The target was Stress-response A/B barrel domain-containing protein from Schumannella.

Target sequence: MLRHVLIFTLKSDDPTEKAHQVAEIRAKLVGLMDVIPEIKRMDVPADSTGIPRNGDFAIDSDFDDAAGLQAYIDHPAHVEVAKFIGTLVASRAAIDFTL

Starting antibody Fv, numbered sequentially along each chain (H: heavy, L: light, target residues unprefixed): VH: EVQLVESGGGLIQPGGSLRLSCAASGLIDDYYHTSWVRQAPGKGLEWVSVIAFFDFTYYADSVKGRFTISRDNSKNTLYLQMNSLRAEDTAVYYCARTFRSDDSWGQGTLVTVSS VL: DIQMTQSPSSLSASVGDRVTITCQASQDNVKRTNWYQQKPGKAPKLLIYDPNRLQTGVPSRFSGSGSGTDFTFTISSLQPEDIATYYCQQIYRGHFTFGQGTRLEIK

Modelled complex:
Amino acid sequence: MLRHVLIFTLKSDDPTEKAHQVAEIRAKLVGLMDVIPEIKRMDVPADSTGIPRNGDFAIDSDFDDAAGLQAYIDHPAHVEVAKFIGTLVASRAAIDFTL
Amino acid sequence: EVQLVESGGGLIQPGGSLRLSCAASGLIDDYYHTSWVRQAPGKGLEWVSVIAFFDFTYYADSVKGRFTISRDNSKNTLYLQMNSLRAEDTAVYYCARTFRSDDSWGQGTLVTVSS
Amino acid sequence: DIQMTQSPSSLSASVGDRVTITCQASQDNVKRTNWYQQKPGKAPKLLIYDPNRLQTGVPSRFSGSGSGTDFTFTISSLQPEDIATYYCQQIYRGHFTFGQGTRLEIK
């Protein structure tokens, strides 16, 4: 099992706009499970605390192995979702690790 | 809560074409997976096609190459272009918007393909 | 292409009985499985999604379970109004395939 974790900061400073953006991002990412069976789990939590150095939301996902992760990364539906997320975020960080 | 109304069904000869429409009372944009599902008289449900976010489309093998799903978000309308129709395409055609707990279906429109 | 086997194709049971319907997919669909009820002349109605979540307004006697390729739908105590045809739906690589259905009757 390979865990794929990203943390994002949104460009927006408006809490209401951020909540709407995270909800839309979550719907699109979770919806990829209908077309990309290599995604074994997809969670998109929002930051609950508001601590200034925290990101705004995360991708917390599981894949069987590196080949499954690569299939997800290269999938055309993921490419479009990634572009959409890219228009909204100021920064991202990622870690991939085995369980 | 979205209401869906299909139209465009009718009687057509084999080899003919029809375009079905599905008018929605709410958004059917790239955020929702919106489908066509058909049911031949006295038979089970058969999924036909889906349009997903960013207009990605998927088709059942029985219709691939003959049917085209599309949508016009400015009109909240889903379409199914059906070409090269066959007798086995005779069915009630439903449009459906389903995503997780979302469950909206139209009343269906009958397509009869007969000589 | 996902292939699906829904069993049984028809079923007769008494009020109060426990009813079980199964659905088996040819591919692991990562729990992307739904259950629908259809009464004659009506559009299908979602009962269970993601294979164990009960839709709002659906009685608690309905339930679903399963993972991998094997999924089960249960009515814990059959009621007269449960006469219908039941369908599983499996989702895999954009295909939203229905099982062939189970016609349920009260004897």

All structures and outcomes here came from computation, and none was measured in an experiment.

The first design carried H:R100Y, which was predicted to be very harmful. H:R100, in CDR-H3, had rested against target V30, and with tyrosine there the antibody could no longer be placed reliably on the target. A rigid ring may have fitted poorly where a flexible, charged chain had lain, though that single contact hardly explained so large an effect. The starting sequence remained the working design.

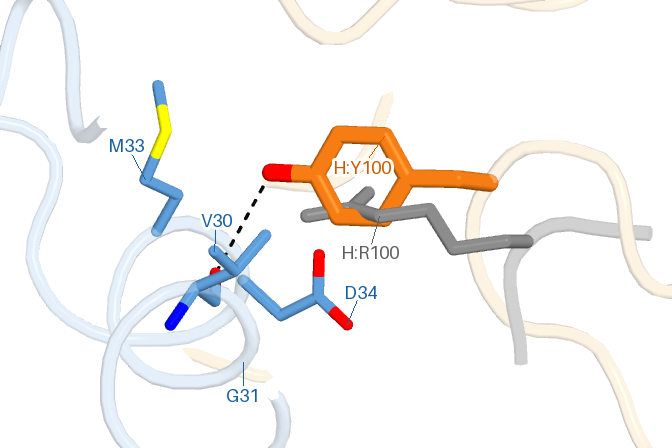
H:R100Y is shown with the old side chain in gray, the new one in orange, and target V30, G31, M33 and D34 in blue. Here and below, any dashes link polar atoms that lie close in one sampled model; the text goes by what most predictions agree on, which may be fewer bonds.

With L:R53N + L:F96Y, the modelled interface improved. L:53, in CDR-L2, had no consistent contact with the target as either residue. L:F96, in CDR-L3, had packed against target D34, and tyrosine preserved that packing while adding a hydrogen bond. A hydroxyl is a natural partner for a carboxylate, so this was the likelier source of the gain, although neither mutation was tested alone. Both entered the working design.

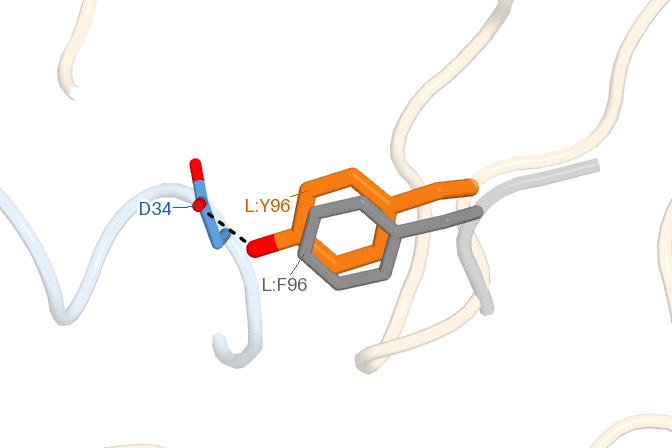
L:F96Y is shown beside target D34.

H:F56P + L:N29W made the modelled interface deteriorate sharply. H:F56, in CDR-H2, had covered target P76, A77 and E80, whereas L:N29, in CDR-L1, had no regular partner. The variant gave no trustworthy binding pose. Proline could have both removed aromatic packing and distorted the loop, but the bulky tryptophan could also have interfered. Neither was kept.

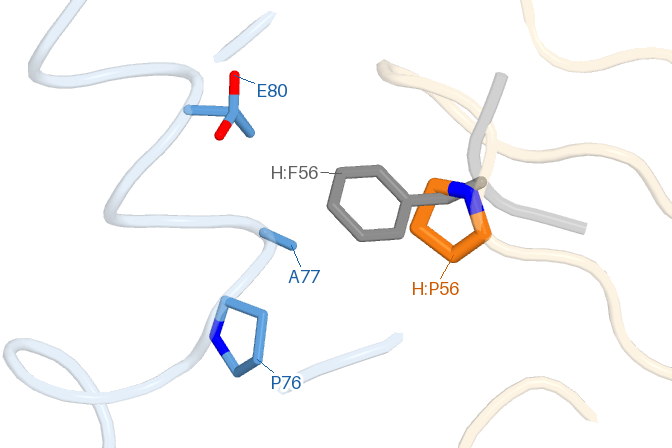
H:F56P is shown with target P76, A77 and E80.

Next came H:D30R, predicted to be strongly harmful. H:D30, in CDR-H1, had only grazed target K28, yet the arginine left the whole docking arrangement uncertain. Putting a positive charge near that lysine may have turned attraction into repulsion, or the aspartate may have helped shape its loop. The aspartate stayed.

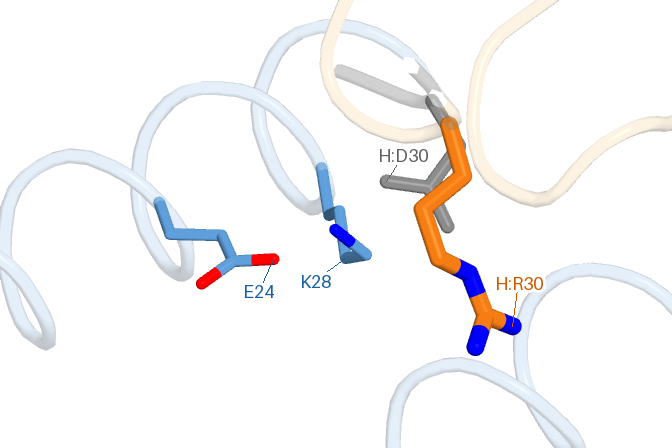
H:D30R is overlaid on the earlier design's pose, near target E24 and K28.

The combination H:D30E + L:Y96S was predicted to do severe harm and was dropped. Glutamate retained the charge near target K28 on a longer side chain, while serine removed the ring that had packed on target D34 and held a hydroxyl within bonding distance. Serine was probably too short to do either job. With two mutations and no dependable pose, however, the blame could not be assigned.

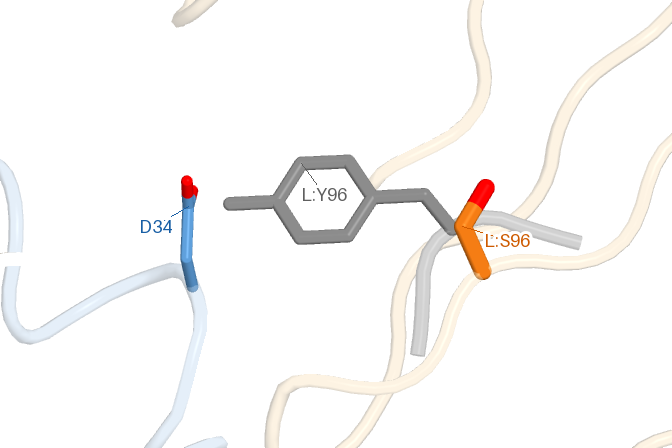
L:Y96S is overlaid on the earlier design's pose, beside target D34.

After H:Y58H + L:V30R, the modelled interface deteriorated badly. H:Y58, in CDR-H2, had leaned on target V35, and L:V30, in CDR-L1, had brushed target P37. No convincing complex emerged, so the new contacts were unknown. The smaller, more polar histidine might have covered V35 poorly, or arginine might have been unwelcome near target K40. The working design was unchanged.

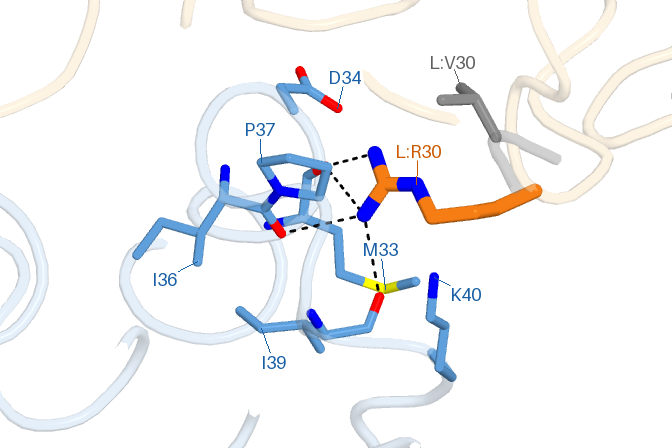
L:V30R is shown among target M33, D34, I36, P37, I39 and K40.

H:Y31K was predicted to be harmless, with no real gain. Lysine at this CDR-H1 position lay against target E24 and A27 just as tyrosine had, although H:F99 lost its own contact with A27. The lysine's methylenes plausibly stood in for the ring, with its charge suiting the nearby glutamate. The working design kept tyrosine.

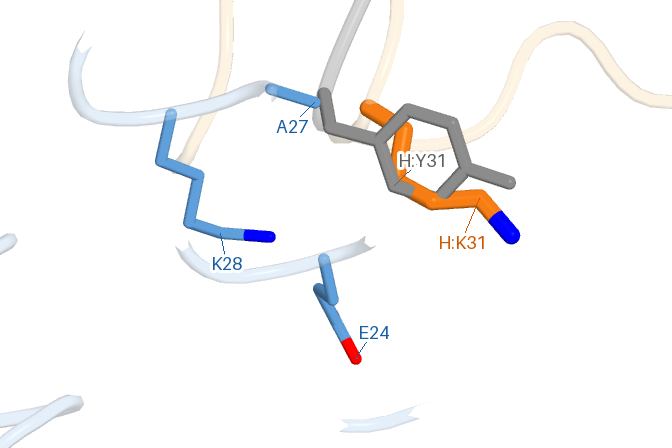
H:Y31K is shown with target E24, A27 and K28.

Pairing H:R100P + L:Y92A caused a large deterioration of the modelled interface. The original residues had contacted target V30 and, from CDR-L3, target P37, respectively, and the variant could not be positioned with confidence. Proline restricts the backbone and alanine leaves little packing surface, so either could have been responsible. Both were discarded.

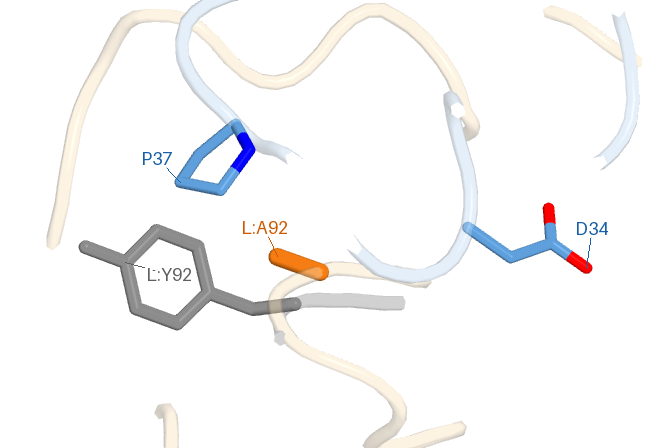
L:Y92A is shown near target D34 and P37.

On its own, L:Y92D was predicted to be harmful. Where tyrosine had packed against target P37, aspartate only skimmed P37 and D34. The neighboring L:R93 also lost its salt bridge to target E38, and a new hydrogen bond from H:Y31 to target H20 evidently did not compensate. Aromatic rings sit well against proline, whereas a short carboxylate probably suited this acidic patch poorly. Tyrosine was retained.

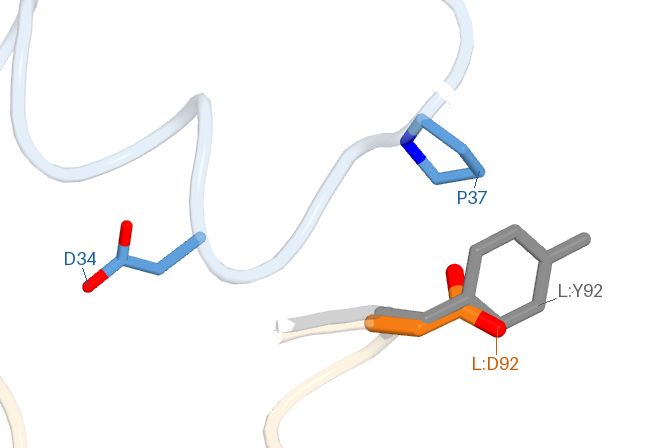
L:Y92D is shown with target D34 and P37.

The modelled interface deteriorated with H:F56M. Methionine still reached target A77 and E80 but gave up the contact that phenylalanine had made with P76. Hydrophobicity alone therefore seemed insufficient, and the broad, rigid ring probably spanned the start of this helix better. H:F56 stayed in place.

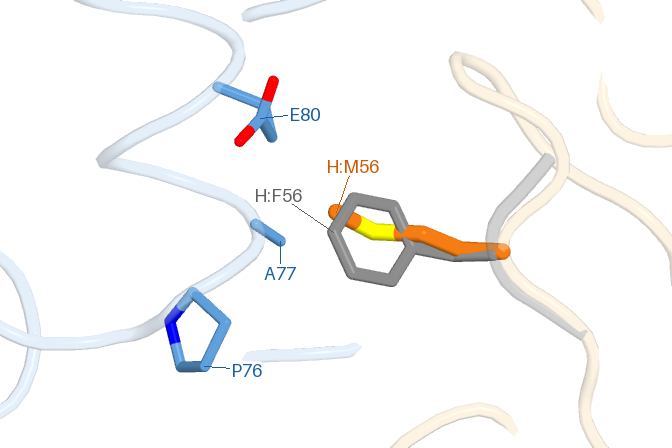
H:F56M is shown alongside target P76, A77 and E80.

H:H33F, in CDR-H1, was predicted to be helpful. Histidine had packed against target G31 and D34, while phenylalanine contacted only G31, so the contacts alone did not explain the gain. The histidine's initial hydrogen bond to D34 was already absent from the working design, and a nonpolar ring may have been easier to bury over the flat helix surface at glycine. The mutation was carried forward.

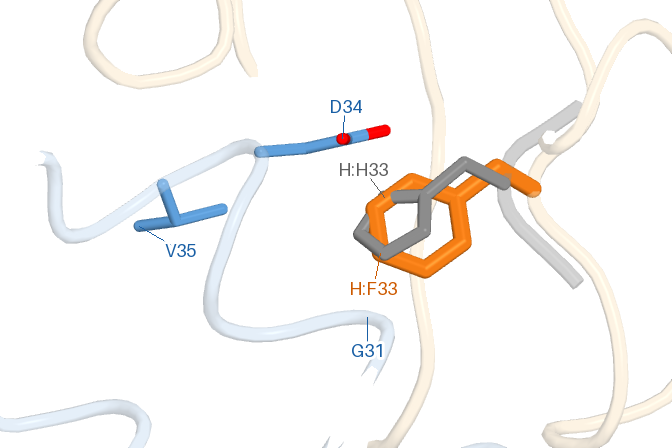
H:H33F is shown with target G31, D34 and V35.

For H:D30E + H:Y58T, the modelled interface deteriorated greatly. H:30 exchanged a marginal contact with target K28 for one with the like-charged E24, and threonine at H:58 lost the packing on target V35. Charge repulsion and lost hydrophobic cover were both plausible causes. Each design containing H:D30E or altering H:Y58 had fared badly, but always with a second mutation present. The pair was not adopted.

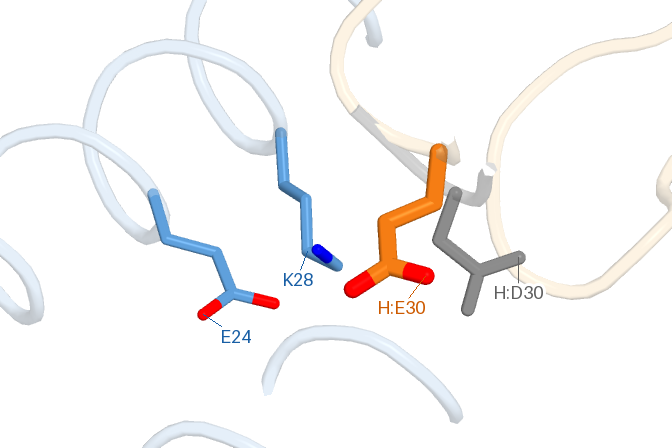
H:D30E is shown near target E24 and K28.

L:I91L + L:R93K, both in CDR-L3, was predicted to be highly harmful. Isoleucine had packed against target D34, which leucine scarcely reached. L:R93 had made a backbone-to-backbone hydrogen bond with D34, packed on target P37 and formed a salt bridge with target E38, and lysine kept only the P37 contact. These chemically conservative swaps suggested that exact branching or reach mattered in this loop, though their effects could not be separated. Both original residues stayed.

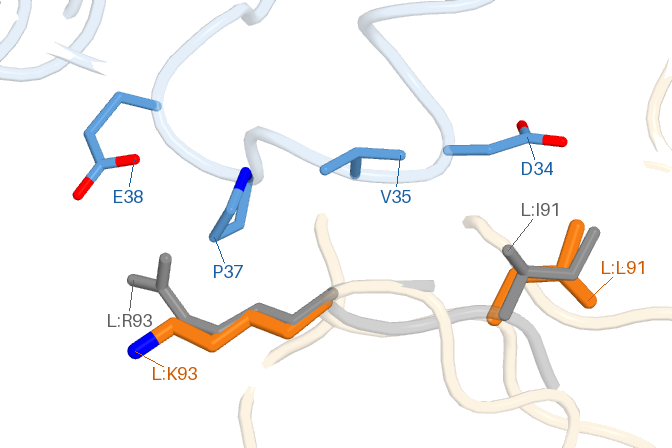
L:I91L + L:R93K is shown with target D34, V35, P37 and E38.

L:V30E left the modelled interface about as good as before. Valine had been resting on target K40 in the working design, and glutamate found no lasting partner despite its complementary charge. Meanwhile, L:N29 gained packing on target P37 and L:R32 on target M33, which may have offset the loss. The mutation was not taken forward.

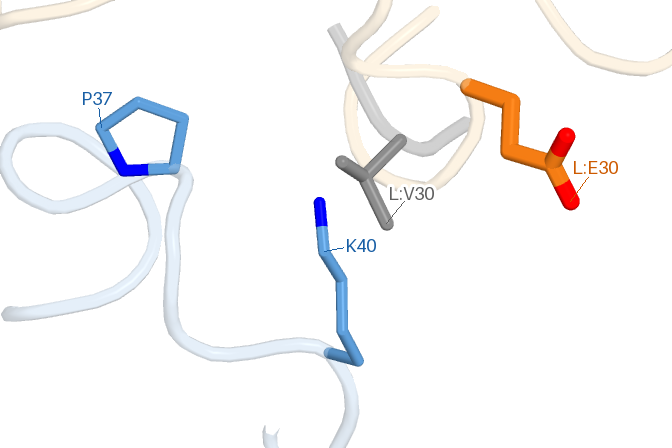
L:V30E is shown near target P37 and K40.

With H:A52I, the modelled interface improved. Alanine at this CDR-H2 position had made no persistent target contact, and isoleucine just reached target V35. So light a touch explained little by itself, but the larger hydrophobic side chain may have filled a gap or supported the neighboring aromatic residues. It joined the working design.

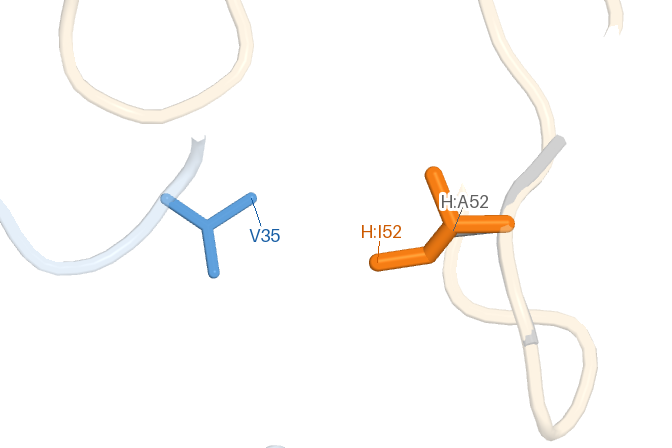
H:A52I is shown beside target V35.

The best design overall therefore carried H:H33F + H:A52I + L:R53N + L:F96Y. Its interface was modelled with confidence and predicted to be far better than the starting one.

Final sequences: VH: EVQLVESGGGLIQPGGSLRLSCAASGLIDDYYFTSWVRQAPGKGLEWVSVIIFFDFTYYADSVKGRFTISRDNSKNTLYLQMNSLRAEDTAVYYCARTFRSDDSWGQGTLVTVSS VL: DIQMTQSPSSLSASVGDRVTITCQASQDNVKRTNWYQQKPGKAPKLLIYDPNNLQTGVPSRFSGSGSGTDFTFTISSLQPEDIATYYCQQIYRGHYTFGQGTRLEIK

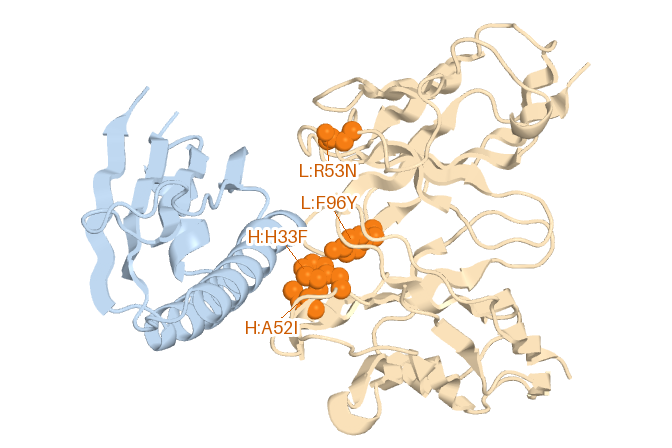
The whole final complex is shown with the target in pale blue, the binder in pale orange, and the side chains that differ from the start as orange spheres.

Taken together, the predictions favored a binder that surrounded target D34, using a salt bridge from L:R32, packing from L:I91, backbone hydrogen bonds from L:R93 and L:G94, and a hydrogen-bonding tyrosine at L:96. On the adjoining target loop, they favored an aromatic L:92 against P37 and an arginine at L:93 reaching E38.

Across the target helices, the preferred surface was largely aromatic: H:F33 over G31, H:F56 over P76, A77 and E80, and H:Y58 on V35, with the aliphatic H:I52 nearby. H:F53, H:F54 and H:F99 also supplied packing but were never varied. H:D30 and H:R100 were best left alone, while H:31 tolerated lysine and L:30 tolerated glutamate. The predictions argued against giving up the rings at H:56 or L:92, reversing the charge at H:30, putting tyrosine at H:100, and assuming that conservative swaps around target D34 would be harmless.